Biochemist: The target is a bacterial DUF192 domain-containing protein.

Target sequence: MKHFFVVISFLFIFACQGSHEKKQPSLPPPPSQPTASLATKQGNFVLQLEIANTPEKREQGLMHRTDLGDDKAMLFIWDENVLSSFWMKDTPTALDIIFLNDKKVVTYIAPDNKPLSEDLITPLKPFRYALEVKAGFALKTGLKVGDIIEFSLP

Starting minibinder sequence: MRRDEAMRELLRVLRRILRKNGIMLEVHLPSPKEVRPFYIIAMAAIKDKASEEEKREIIEAYDRLEESIKQ

The two are predicted to dock like this:
């Protein structure tokens, strides 16, 4: 008298449906990169930002930087309206310099500033922000005085 | 030097009066010719905000700088 009970564990082991989650939106996003965005008649444009929000960072600017990409910029920020000058001292990359008021409206564009120049660039009005970008950006994008630039800051 | 003192006085007066009117002066100005644009722009920026006494104080400091250059 021999009774063998074999319990066959049947698996509808469905392979985990999780193979689709490798690109899923539920993962935490990476840390935000600061960006500036603008819309002109020529399209929508996005710049990846470095932030200069201290006196030391603002004075340094893009000095000694040789590798500024076409989609990169430095955003200068003050806590209050400022009267100040810019220059290209120790700055080997030709730049457009874009000045904005406290409403982020472009008030002045200094285009195509020569590398290493110690000539002062002085806006005729107080400003709140300045954007340093590779020379030719304003021409390429059609950015004009009166346009608004939006910032996405962490 | 008299010129250097007149320069420092003008910048001190400008910085004080601009700040009272909500404007920061953030500059490094090594020469008198580099200050003159800021004087013109500062006076324009405070034209409708500063008192006549404040405007006079800036004008007098600037005149002292101009006089020091002639010497």
């Amino acid at each position: 008298m021999k009774h063998f009970f074999v319990v066959i564990s049947f698996l509808f082991i469905f392979a985990c449906q999780g193979s689709h989650e490798k690109k899923q939106p539920s993962l935490p996003p990476p840390p935000s990169q600061p960006t500036a965005s603008l819309a002109t008649k020529q399209g929508n444009f996005v710049l990846q930002l470095e932030i200069a929000n201290t006196p030391e960072k603002r004075e340094q600017g893009l000095m000694h930087r040789t590798d500024l990409g076409d989609d990169k910029a430095m955003l200068f920020i003050w806590d209050e309206n400022v009267l100040s000058s810019f220059w290209m001292k120790d700055t080997p990359t030709a730049l457009d310099i874009i000045f904005l008021n406290d409403k982020k409206v472009v008030t002045y564009i200094a285009p195509d500033n020569k590398p290493l120049s110690e000539d002062l660039i002085t806006p005729l009005k107080p400003f709140r922000y300045a954007l340093e970008v590779k020379a030719g950006f304003a021409l390429k994008t059609g950015l004009k005085v009166g346009d608004i630039i939006e910032f996405s800051l962490p | 030097m008299r010129r250097d003192e007149a320069m420092r006085e003008l910048l001190r007066v400008l910085r004080r009066i601009l700040r009272k009117n909500g404007i920061m002066l953030e500059v490094h100005l090594p020469s008198p010719k580099e200050v003159r644009p800021f004087y013109i722009i500062a006076m324009a920026a405070i034209k409708d905000k500063a008192s006549e006494e404040e405007k006079r104080e800036i004008i007098e400091a600037y005149d002292r700088l101009e006089e020091s250059i002639k010497q």

Structural biologist: All structures and effects here are predicted rather than measured, and real binding may differ.

Biochemist: The binder's loop residue Ile23 rests against the target's Pro126. Can I order p.Ile23Val without worrying about losing binding?

Structural biologist: No, predicted binding drops sharply. The mutant cannot be placed reliably on the target, so its contacts are unknown. Valine is one carbon shorter and may not reach the proline ring as well.

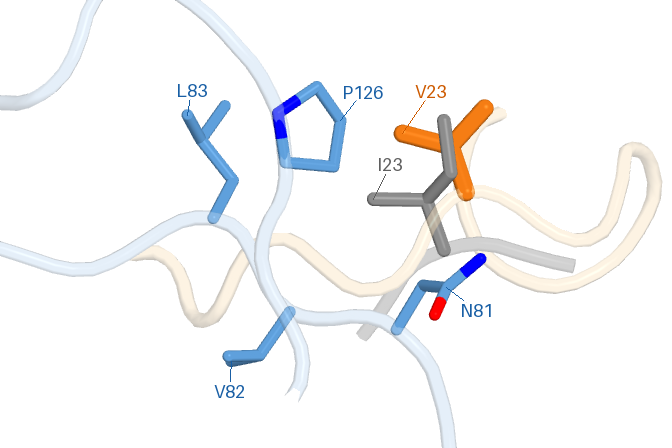
The p.Ile23Val mutant is laid onto the parent's pose near target Val82, Leu83 and Pro126, with the old side chain gray, the new one orange and target residues blue. The close-ups each come from a single predicted structure, whose polar contacts are dashed; only those that persist from model to model count as bonds in the text.

Biochemist: Ala42, in the binder's second helix, just grazes target Leu83. Does p.Ala42Leu improve affinity?

Structural biologist: No, computed affinity drops, and no dependable binding arrangement emerges. There may be too little room here for leucine.

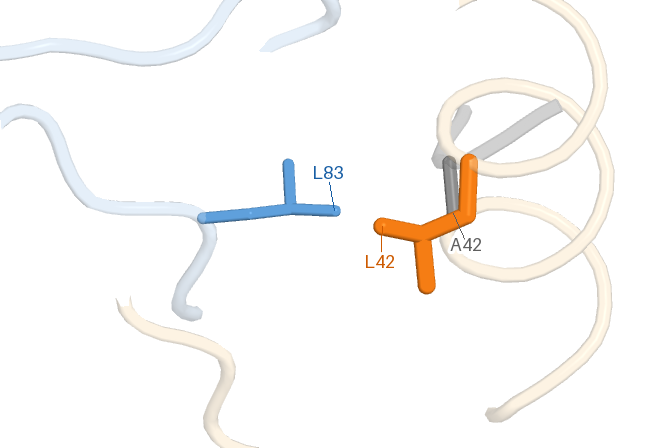
The p.Ala42Leu substitution is shown beside target Leu83.

Biochemist: Met24, in the binder's loop, touches target Glu80 and Val82, and its backbone hydrogen-bonds to those of Asn81 and Leu83. Is p.Met24Ser deleterious?

Structural biologist: No, it is predicted to be neutral, and the parent sequence stays. Serine loses Val82 but keeps Glu80 and the backbone bonds, which may matter more than methionine's bulk.

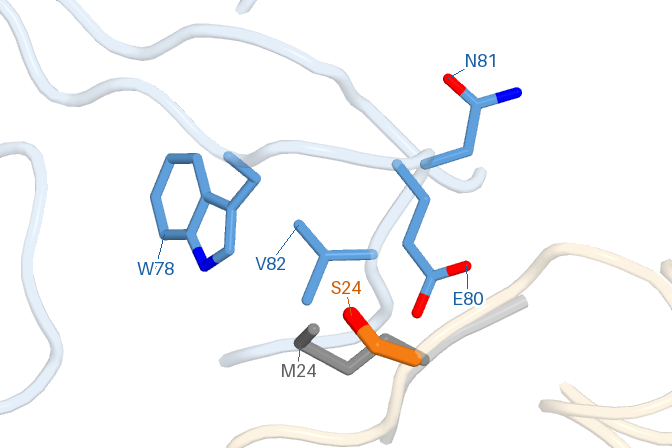
The p.Met24Ser substitution is shown with target Glu80, Asn81 and Val82.

Biochemist: Phe38, in the binder's second helix, lies against target Leu83, Ser84, Ser85 and Thr122. Weaker or stronger with p.Phe38Gln?

Structural biologist: Much weaker in the prediction, with no trustworthy placement on the target. A flexible, polar glutamine probably cannot replace the broad ring that spans those residues.

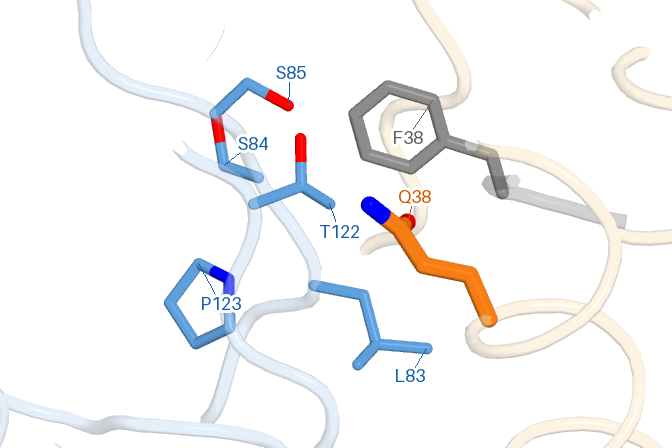
The p.Phe38Gln substitution appears among target Leu83, Ser84, Ser85 and Thr122.

Biochemist: The binder's loop residue Val27 contacts target Ser84. Can I order p.Val27Ala without losing binding?

Structural biologist: No, binding is expected to fall. Alanine makes no consistent contact with the target, suggesting that a lone methyl group is too small here.

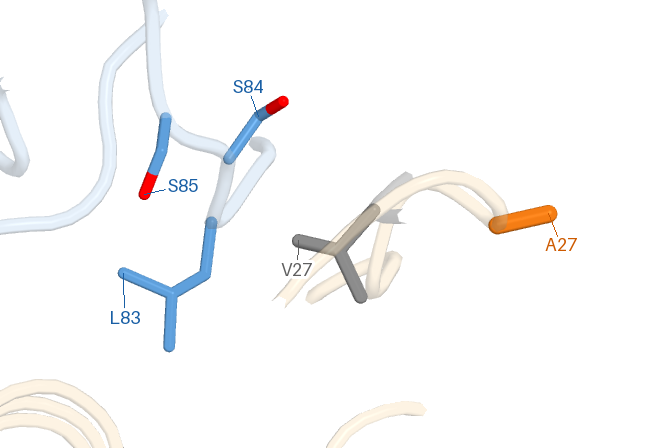
The p.Val27Ala substitution is shown alongside target Leu83, Ser84 and Ser85.

Biochemist: Leu25, in the same binder loop, leans on target Leu83. Could you tell me whether p.Leu25Gln improves affinity?

Structural biologist: Modelled affinity falls steeply, and the mutant's position on the target is uncertain. A polar amide probably suits this hydrophobic spot poorly, since burying it costs hydrogen bonds to water.

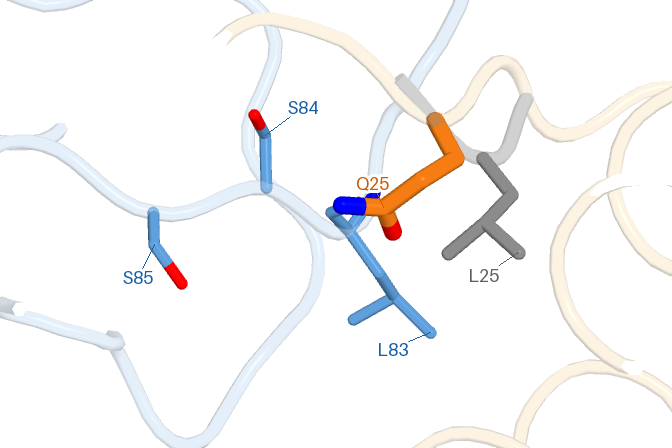
The p.Leu25Gln substitution appears with target Leu83, Ser84 and Ser85.

Biochemist: Glu34, in the binder's second helix, sits against target Leu120. Is p.Glu34Ile deleterious?

Structural biologist: No, it is predicted to be highly advantageous, and this mutant becomes the parent sequence. Isoleucine still touches Leu120, and a hydrocarbon is probably a better neighbor for it than a charged carboxylate. Elsewhere, binder Glu26 gains a hydrogen bond and packing with target Ser84, while binder Val27 loses its contact there.

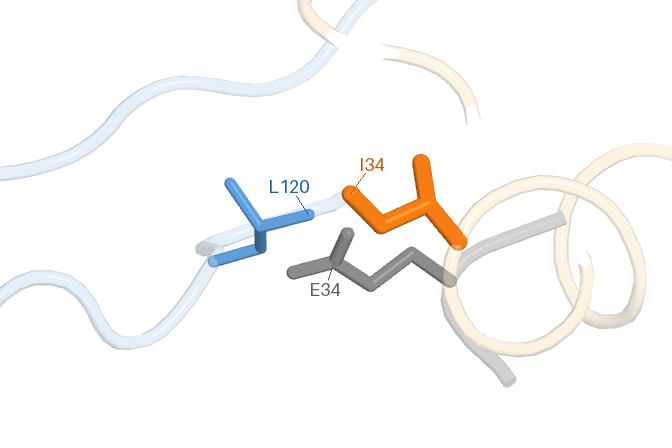
The p.Glu34Ile substitution is shown beside target Leu120.

Biochemist: In this parent, binder Met24 touches target Trp78, Glu80 and Val82, with the same backbone bonds as before. Weaker or stronger with p.Met24Asn?

Structural biologist: Far weaker, as modelled. Asparagine keeps Glu80 and the backbone bonds but loses Trp78 and Val82, and binder Glu26 gives up its new contacts with target Ser84. Serine was tolerated earlier, so lost bulk alone is a poor explanation. Asparagine may shift the loop.

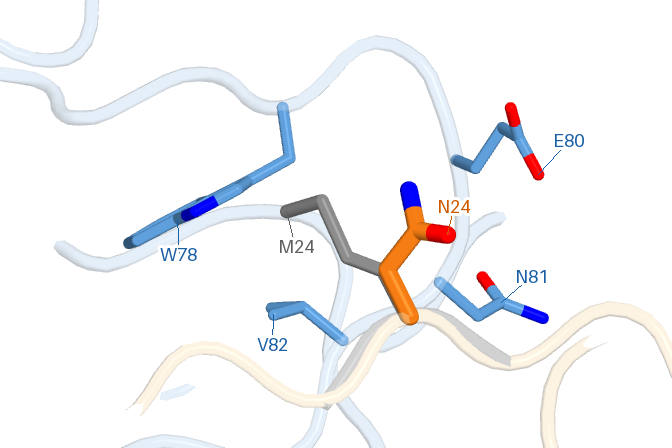
The p.Met24Asn substitution appears among target Trp78, Glu80, Asn81 and Val82.

Biochemist: Starting from those same Met24 contacts, can I safely order p.Met24Ser in the parent carrying Ile34?

Structural biologist: Yes, binding is expected to hold steady, though the substitution is not carried forward. Serine also loses target Trp78 and Val82, but adds a hydrogen bond to the backbone of Asn81. Binder Glu26 loses its backbone bond to target Ser84 while keeping its side-chain bond and packing, which may help distinguish this mutant from the asparagine one.

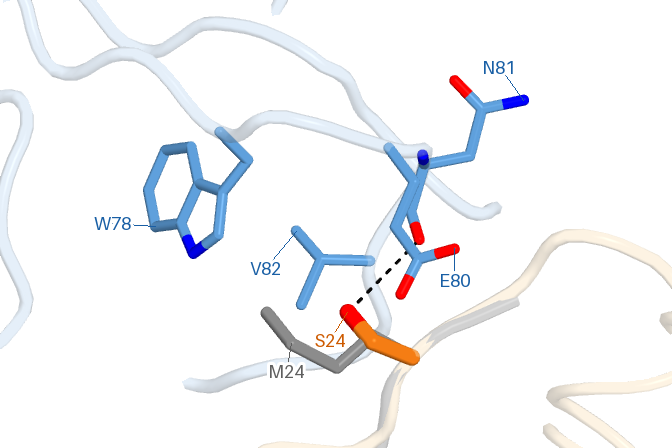
The p.Met24Ser substitution is shown with target Trp78, Glu80, Asn81 and Val82.

Biochemist: The binder's loop residue Leu29 rests on target Trp87. Does p.Leu29Pro improve affinity?

Structural biologist: No, predicted affinity drops greatly. Proline hardly reaches Trp87, and binder Glu26 loses its side-chain bond and packing with target Ser84. Proline probably both uncovers the aromatic ring and constrains the loop unfavorably.

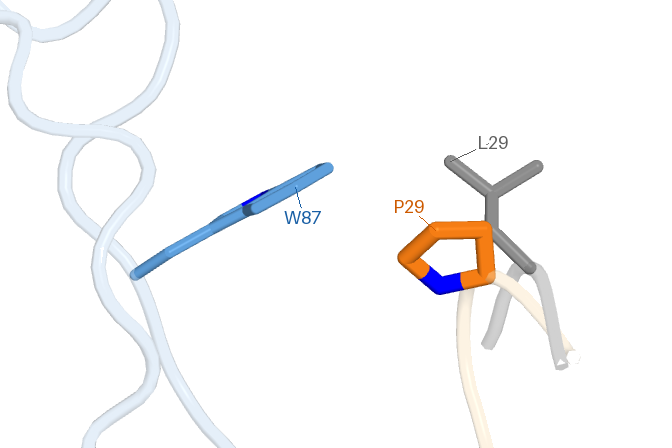
The p.Leu29Pro substitution appears beside target Trp87.

Biochemist: Next door, binder His28 hydrogen-bonds to target Glu59. Is p.His28Pro deleterious?

Structural biologist: Yes, it is predicted to be deleterious. Proline picks up contacts with target Ser85 and Leu120 but cannot donate a hydrogen bond to Glu59. The new packing apparently fails to offset that loss or the stiffer backbone.

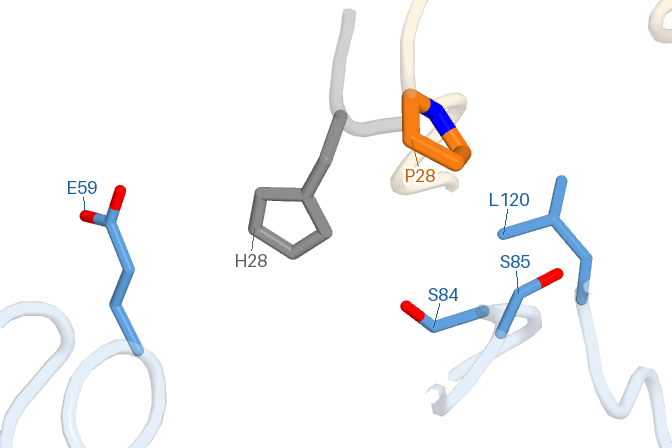
The p.His28Pro substitution is shown with target Glu59, Ser85 and Leu120.

Biochemist: Ile41, in the binder's second helix, contacts target Leu83 and Leu124. Weaker or stronger with p.Ile41Ala?

Structural biologist: Stronger in the prediction, so Ala41 joins Ile34 in the parent sequence. Alanine still touches both leucines, while binder Ile23 gains contact with target Val82, and binder Pro37 with target Thr122. The smaller side chain may let the helix settle closer, and alanine also favors helical structure.

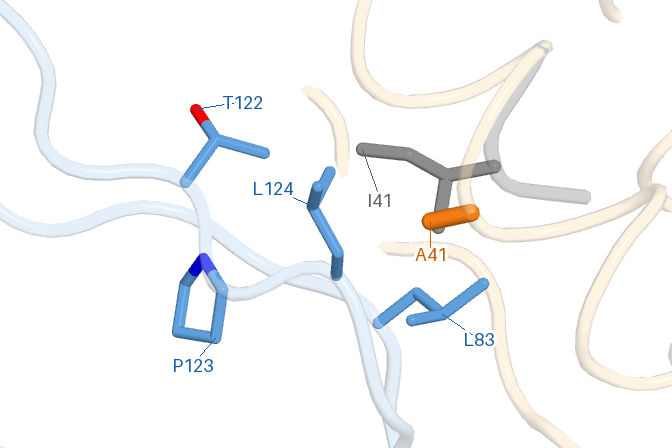
The p.Ile41Ala substitution appears among target Leu83, Thr122 and Leu124.

Biochemist: Binder Met24 now touches target Glu80 and Val82 and retains its backbone pairing. Can I order p.Met24Lys without losing binding?

Structural biologist: Yes, predicted binding is about the same, and the parent sequence stays. Lysine preserves all those contacts, its long hydrocarbon stem probably standing in for methionine. Its positive charge brings no evident benefit near Glu80.

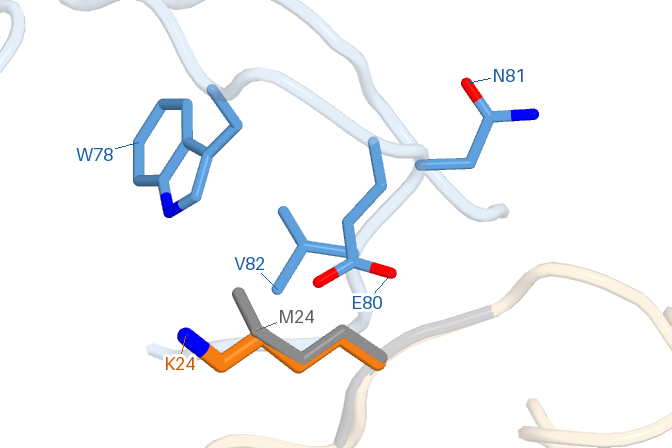
The p.Met24Lys substitution is shown with target Glu80, Asn81 and Val82.

Biochemist: Binder Phe38 currently covers target Leu83, Ser84 and Thr122. Does p.Phe38Val raise affinity?

Structural biologist: No, computed affinity is far lower. Valine only brushes target Ser85 and Thr122, and binder Glu26 loses its side-chain bond and packing with target Ser84. A new hydrogen bond from binder Lys33 to the backbone of target Glu118 does not compensate. Together with glutamine, this suggests the site needs the ring's size and shape as well as its hydrophobicity.

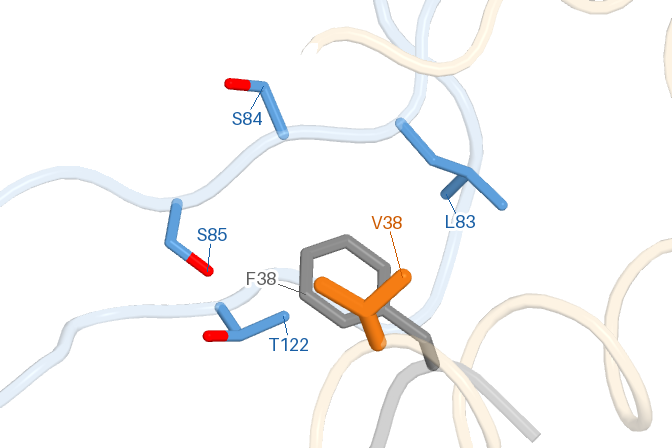
The p.Phe38Val substitution appears among target Leu83, Ser84, Ser85 and Thr122.

Biochemist: Glu26, in the binder's loop, hydrogen-bonds to target Trp78 and Ser84, rests against that serine and pairs with the backbone of Leu83. Is p.Glu26Asp deleterious?

Structural biologist: No, it is modelled as neutral, and the parent keeps glutamate. The shorter aspartate loses Trp78 but preserves the Leu83 and Ser84 interactions, so the tryptophan bond seems dispensable.

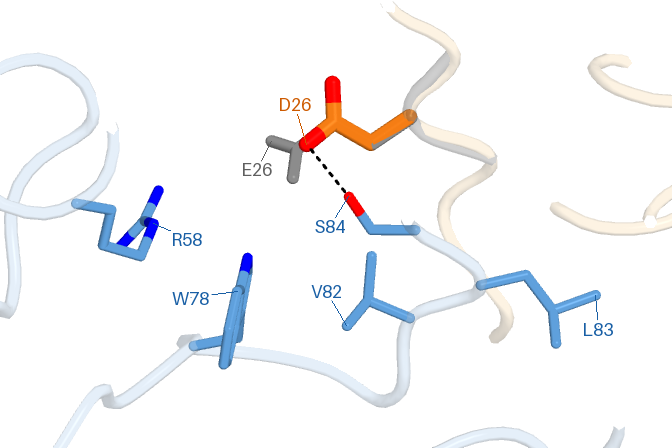
The p.Glu26Asp substitution is shown with target Arg58, Trp78, Leu83 and Ser84.

Biochemist: Binder Leu25 makes only glancing contact with target Leu83 in this parent. Weaker or stronger with p.Leu25Ala?

Structural biologist: Much weaker, by prediction. Alanine also skims Leu83, but binder Pro37 and Phe38 lose contact with target Thr122, and Phe38 with target Ser84. Leucine may brace the binder's loop against its helix, a role that would also explain the glutamine result.

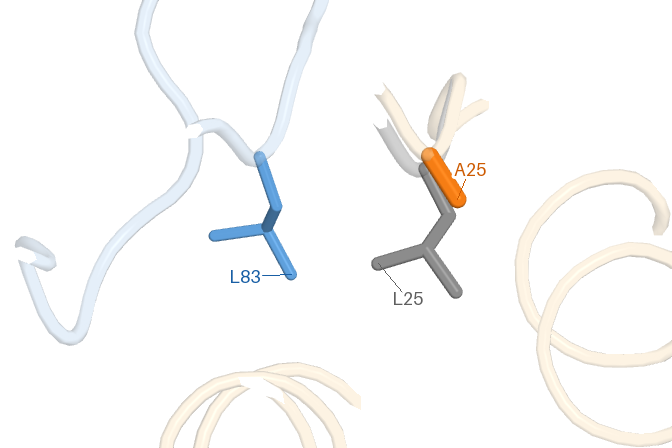
The p.Leu25Ala substitution appears beside target Leu83.

Biochemist: Which sequence comes out best overall?

Structural biologist: The one carrying p.Glu34Ile and p.Ile41Ala. It is predicted to bind far better than the starting design, with a confidently modelled interface.

Final sequence: MRRDEAMRELLRVLRRILRKNGIMLEVHLPSPKIVRPFYIAAMAAIKDKASEEEKREIIEAYDRLEESIKQ

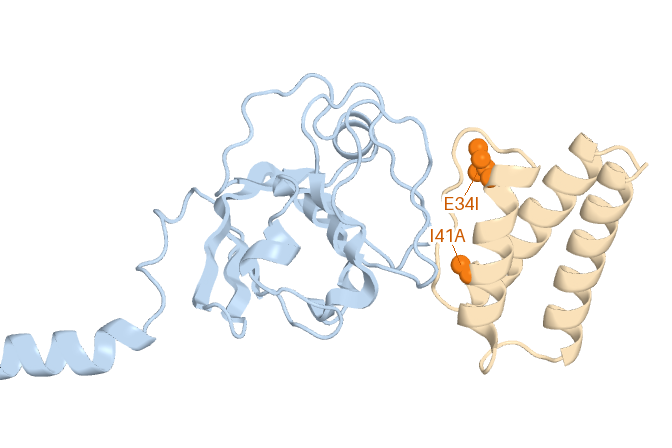
The whole final complex is shown with the target pale blue, the binder pale orange and the side chains changed by p.Glu34Ile and p.Ile41Ala as orange spheres.

Biochemist: What does this target want from a binder?

Structural biologist: The predictions favor a loop that pairs with the target's backbone, beside a closely fitting hydrophobic helix face. On the binder's helix, they favor isoleucine over glutamate at 34 against target Leu120, and phenylalanine at 38 across target Leu83, Ser84 and Thr122. Small alanines suit positions 41 and 42, near target Leu83.

In the binder's loop, positions 24 and 26 supply the backbone bonds to target Asn81 and Leu83. Position 24 accepts methionine, serine or lysine, and 26 accepts either acidic residue, bonded to target Ser84. The predictions also favor keeping Ile23 against target Pro126, Leu29 against target Trp87 and His28 within reach of target Glu59, along with Leu25 and Val27, despite their sparse final contacts.

They argue against shrinking the hydrophobic side chains at binder positions 23, 25, 27 and 38, and against glutamine at 25 or 38, asparagine at 24, proline at 28 or 29, and extra bulk at 41 or 42.